# Nanobody substitutions against a bacterial MmcQ/YjbR family DNA-binding protein

The site on this bacterial MmcQ/YjbR family DNA-binding protein posed a problem of mixed chemistry. Its largely helical surface placed hydrophobic residues among acidic and basic ones, so a binder had to cover nonpolar patches while accommodating both charges.

Target sequence: MARAGRCRCRPGRVQAGCRVSARGSPPLDRALVNLSTARRLALSLPDVTEEDHHGRPSFRVRGRIFATVPDQEHLNIFIEPMDVDGVVRLDPDVFAPVMWGQEVKGVRVHLPRASSVMVRDLLTAAWRRKAPKRGR

Starting nanobody: DVQLQASGGGSVQAGGSLRLSCVASQNPISDYTLGWYRQVPGSQRERVALIMGSIILYAGSVEGRFTISRDNAKNSIYLQMNNLKPEDSAVYYCRARLFRSYWGQGTQVTVSS

All structures were computed, and each change in binding reflects a model's assessment of the predicted interface rather than a measurement. Residues are numbered sequentially along each chain, not by an antibody scheme. Each variant was compared with the template, the best design up to that point.

## M to H at position 52

In CDR2, M52 packed against target D83 and A125. Replacing it with H was predicted to diminish binding sharply. The variant had no reliable pose, perhaps because a rigid, polar ring fitted badly where a flexible, nonpolar chain had been.

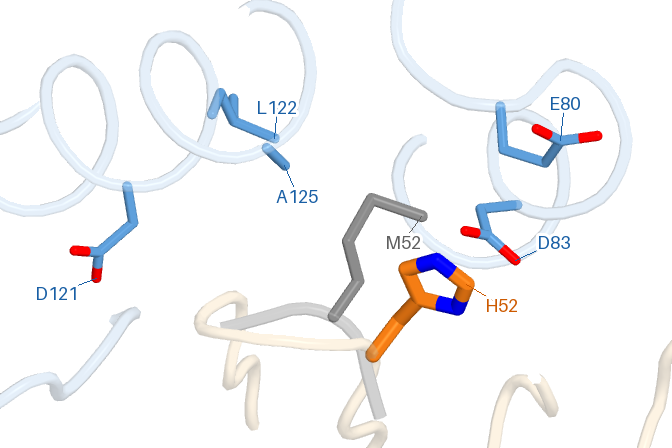
M to H at position 52 near target D83, D121, L122 and A125, with the old side chain gray, the new one orange and target residues blue. Throughout, dashed lines are the polar contacts of just the one model drawn; the text counts only contacts that most of the models share.

## T to I at position 33

T33, in CDR1, had no consistent target contact. With I there, computed binding went up, and this variant became the template. I33 packed against target A125, and binder F99 gained contact with target R128. The larger, nonpolar side chain probably filled space that T had left open.

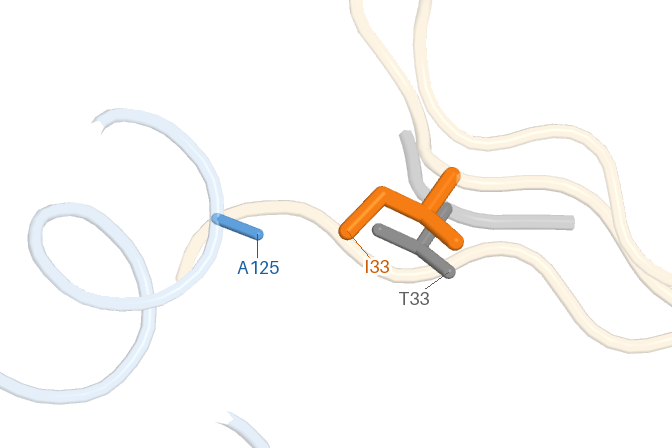
T to I at position 33, beside target A125.

## L to W at position 50, I to L at 55, L to F at 57

In CDR2, L50 grazed target D83, I55 rested on target M118, D121 and L122, and L57 lay against target G86, V87 and L90. The variant was a poorer predicted binder. L55 and F57 kept those partners and W50 reached target G86, but binder I33 lost target A125 and binder R95 lost its salt bridge to target E80. The added bulk may have shifted the nanobody.

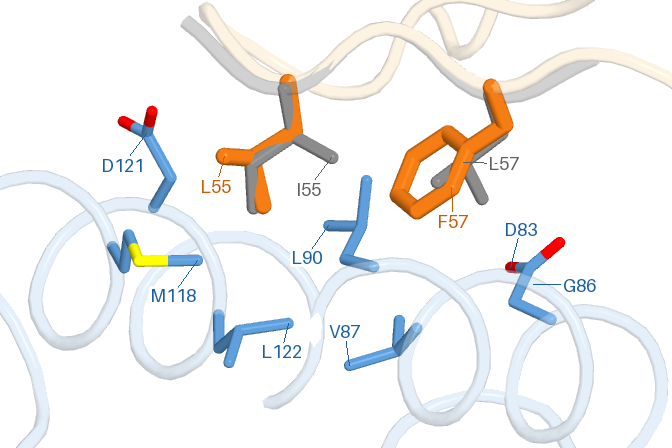
I to L at position 55 and L to F at 57, with target V87, L90, M118 and L122.

## I to W at position 33, R to N at 95, F to N at 99

I33 contacted target A125. In CDR3, R95 paired with target E80, and F99 packed on target W127, R128 and A131. Computed binding fell steeply. Although W33 spread across target T124, A125 and R128, N95 had no stable partner and N99 only brushed target K133 and G135. Losing a salt bridge and aromatic packing together probably outweighed any gain.

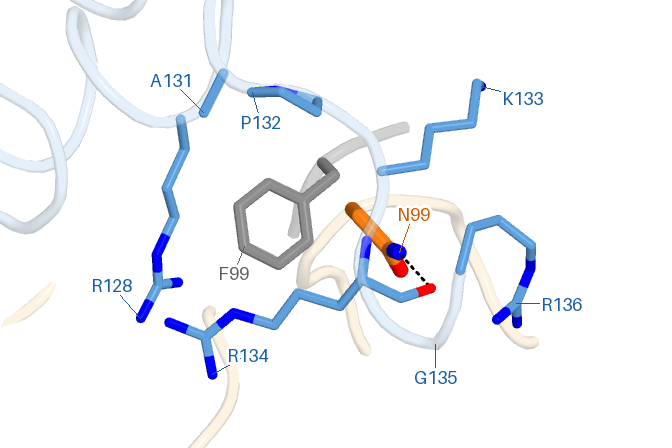
F to N at position 99, near target R128, A131, K133 and G135.

## I to F at position 55, L to F at 57, R to N at 100

I55 and L57 covered the hydrophobic patch around target V87, L90, M118 and L122, while R100 in CDR3 skimmed target K133. This combination was a much poorer predicted binder. No dependable pose emerged, possibly because two rings crowded the patch.

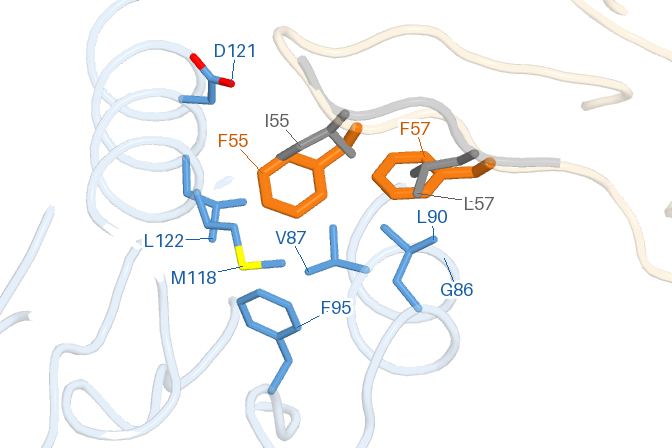
I to F at position 55 and L to F at 57, with target V87, L90, M118 and L122.

## I to K at position 56, R to E at 97, L to F at 98

I56 lightly touched target L90, R97 formed salt bridges with target E80 and D83, and L98 packed on target R128. Computed binding went down. K56 remained peripheral and F98 contacted target W127, R128 and K133, while E97 sat near the like-charged target E80. Binder R47 also lost its salt bridge to target D85. Leaving these acids without replacement partners may have been the cost.

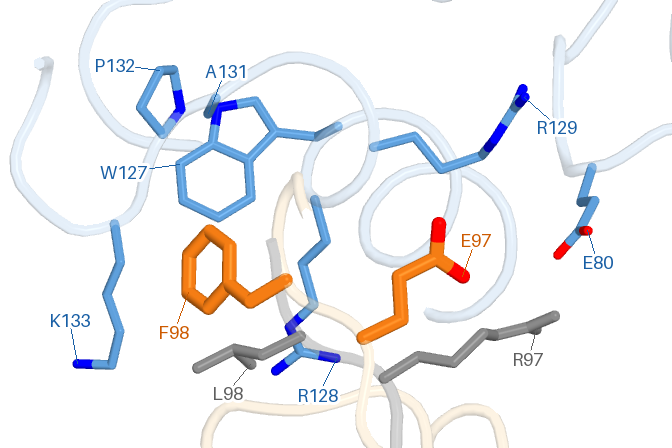
L to F at position 98 and R to E at 97, with target E80, W127, R128 and K133.

## D to R at position 31, S to F at 54, I to S at 55

D31 grazed target R128, S54 hydrogen-bonded to target D121 through backbone and side chain, and I55 packed on target M118, D121 and L122. The substitutions were predicted to diminish binding greatly. R31 made a backbone hydrogen bond to target R128. F54 met target V117 but kept only the backbone bond to D121, while S55 hydrogen-bonded to D121 and lost L122. The polar and nonpolar roles at 54 and 55 were apparently not interchangeable.

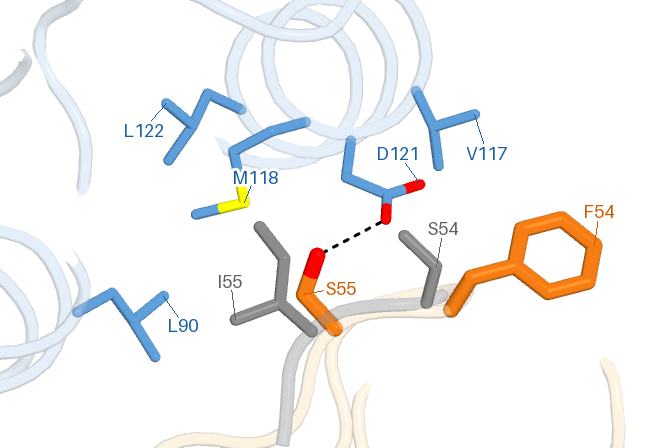
I to S at position 55 and S to F at 54, with target V117, M118, D121 and L122.

## L to V at position 50, G to D at 53, L to H at 57

L50 and G53 lay at the fringes of target D83 and D121, respectively, and L57 covered target G86, V87 and L90. Computed binding dropped sharply, and no convincing pose was found. An acid near target D121 and a polar ring on the hydrophobic patch were both plausible causes.

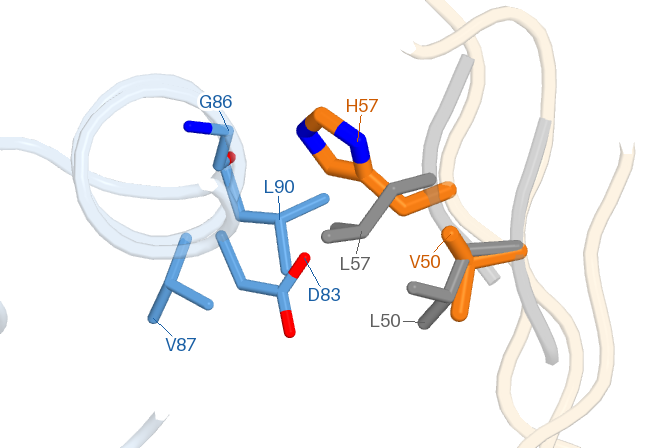
L to H at position 57 and L to V at 50, overlaid on the template's pose beside target D83, G86, V87 and L90.

## M to N at position 52

The template's M52 lay between target D83 and A125. N made a far poorer predicted binder, with no reliable pose. Together with the H result, this suggested that the position tolerated polar side chains badly.

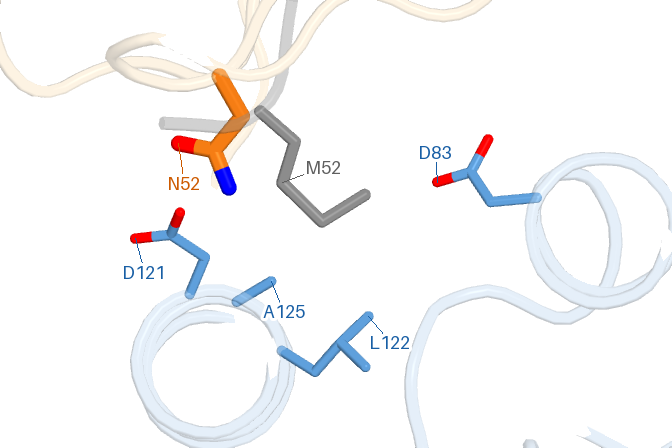
M to N at position 52, overlaid on the template's pose near target D83, L122 and A125.

## L to F at position 50, L to M at 57, R to N at 100

L50 and R100 had marginal contacts with target D83 and K133, respectively, while L57 packed around target V87. Computed binding went down by a wide margin. The pose was too uncertain for contacts to explain the loss.

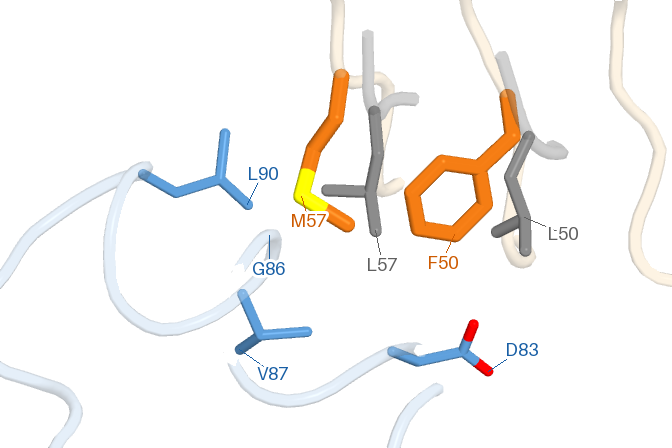
L to M at position 57 and L to F at 50, with target D83, G86, V87 and L90.

## L to K at position 50, R to D at 97, F to M at 99

L50 brushed target D83, R97 bridged target E80 and D83, and F99 rested on target W127, R128 and A131. The set was predicted to boost binding and was carried forward. K50 took over both salt bridges, and framework E63 gained one with target R89. D97 lay near the like-charged target E80, and M99 made only light contacts. K50 probably offset the loss of R97, though it was not tested alone.

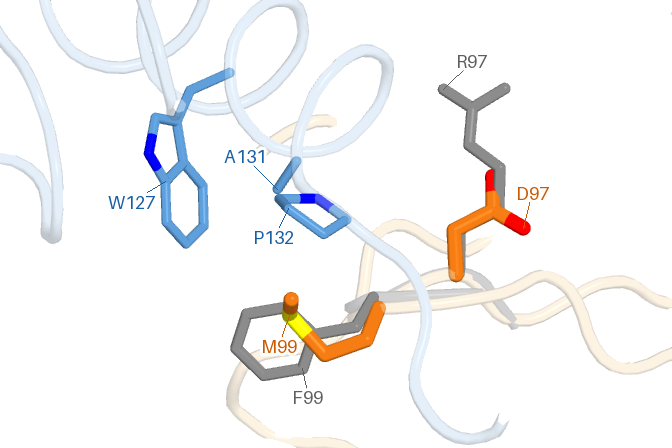
F to M at position 99 and R to D at 97, with the previous binder overlaid on the new pose near target W127, A131 and P132.

## G to R at position 53, I to F at 55, L to K at 57

G53 skimmed target D121, and I55 and L57 occupied the hydrophobic patch. The variant was a much poorer predicted binder and adopted a different pose. R53 paired with target D83, K57 paired with target D91, and F55 added target V87 and A125. The new salt bridges apparently could not compensate for disturbing the original fit.

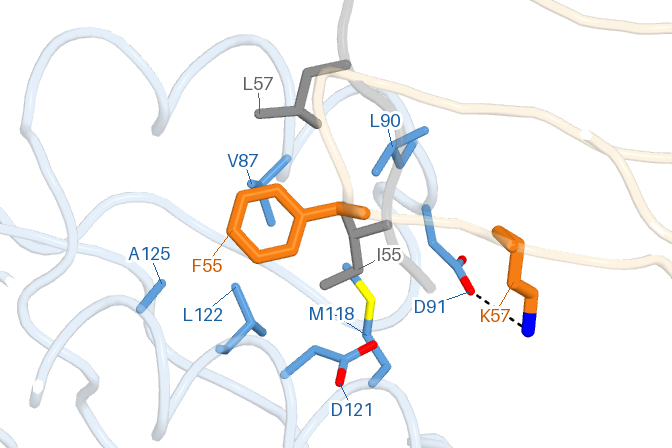
I to F at position 55 and L to K at 57, with target V87, L90, D91, M118 and L122.

## K to L at position 50, M to L at 52, Y to L at 58

K50 bridged target E80 and D83, M52 now touched the target only lightly, and Y58 made a backbone hydrogen bond to target R89. Computed binding fell heavily. L52 packed on target A125 and L58 kept the backbone bond, but both K50 salt bridges vanished, as did that of binder R95. The unpaired target acids were the likeliest cause.

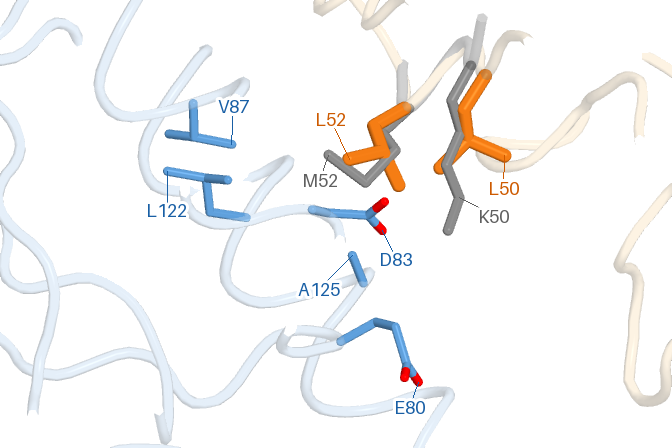
M to L at position 52 and K to L at 50, with target E80, D83, V87 and A125.

## P to S at position 28, L to I at 57, L to N at 98

P28 in CDR1 had no regular contact, L57 packed on target D83, G86, V87 and L90, and L98 grazed target R128. This variant was a better predicted binder and became the template. All three new residues matched the old contact pattern, which left the gain unexplained.

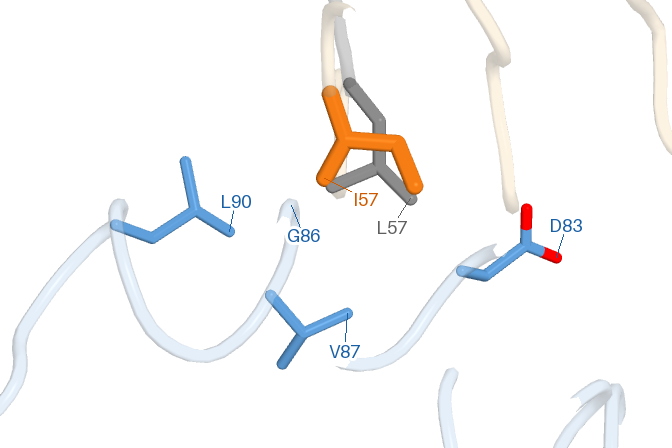
L to I at position 57, against target D83, G86, V87 and L90.

## I to F at position 55, M to A at 99, R to M at 100

I55 contacted target M118, D121 and L122, M99 now packed on target W127, and R100 hydrogen-bonded to the backbone of target G135. The substitutions were predicted to diminish binding. F55 added target V87, L90 and F95, but A99 and M100 both shifted to target K133, and binder D97 lost a backbone hydrogen bond to target R128. Weaker CDR3 anchoring or the bulk of F55 may have been responsible.

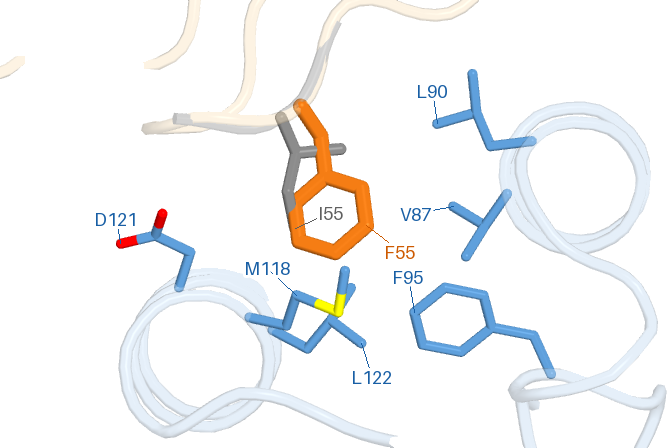
I to F at position 55, among target V87, L90, F95, M118, D121 and L122.

## S to Y at position 54, I to M at 57, D to L at 97

S54 hydrogen-bonded to target D121, I57 reached from target D83 to L90, and the D97 backbone bonded to target R128. Computed binding declined steeply. Y54 contacted target V117 but lost the side-chain bond to D121, M57 lost L90, and L97 lost the R128 bond. These losses probably outweighed relief of the repulsion from target E80.

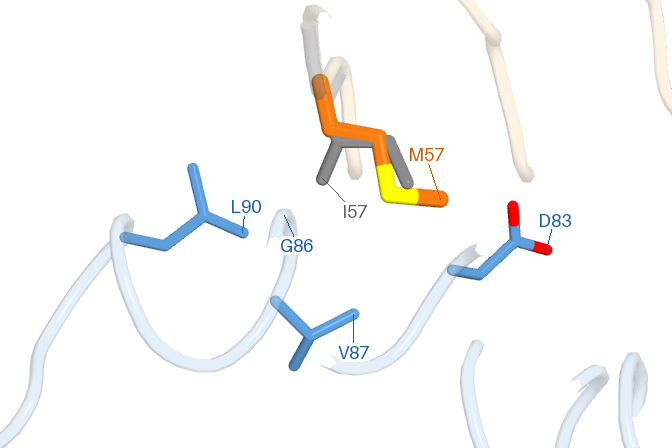
I to M at position 57, with target D83, G86, V87 and L90.

## D to G at position 31

D31 made a backbone hydrogen bond to target R128. With G, computed binding was essentially unchanged, and the template was retained. The bond persisted, suggesting that the side chain contributed little.

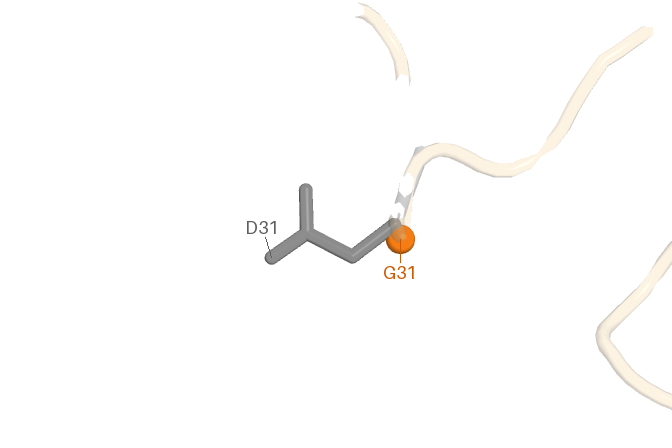
D to G at position 31, with no target residue near enough to be drawn.

## The final design and the target's preferences

The best design carried S28, I33, K50, I57, D97, N98 and M99. It was a far better predicted binder than the starting nanobody, with a confidently modelled interface.

Final nanobody: DVQLQASGGGSVQAGGSLRLSCVASQNSISDYILGWYRQVPGSQRERVAKIMGSIIIYAGSVEGRFTISRDNAKNSIYLQMNNLKPEDSAVYYCRADNMRSYWGQGTQVTVSS

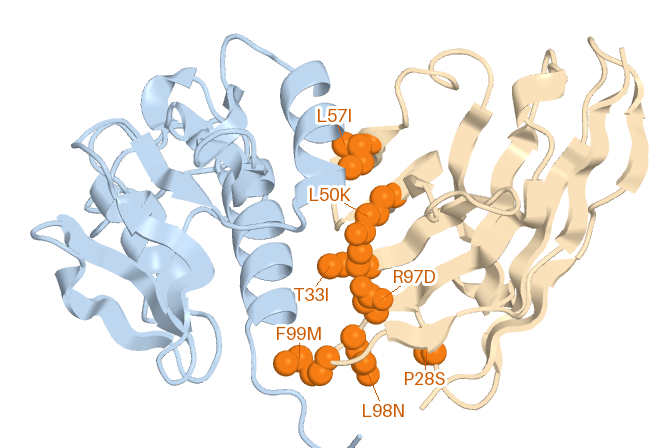
The final complex, with the target pale blue, the binder pale orange and side chains that differ from the start as orange spheres.

The predictions favored positive charge facing target E80, D83 and D85, supplied by binder K50, R95 and framework R47. They favored moderately sized nonpolar side chains at binder positions 33 and 52 against target A125, and at 55 and 57 over target V87, L90, M118 and L122. A small hydrogen-bonding residue at 54 suited target D121. At the edges, binder Y37 covered target M82, E63 paired with target R89, and M99 and R100 held target W127 and G135.

The predictions argued against polar residues at binder position 52, rings at 54, rings or polar groups at 55 and 57, and leaving the target's acids unpaired. Only the preferences at 33 and 52, and the tolerance at 31, came from single substitutions; the rest were inferred from combinations.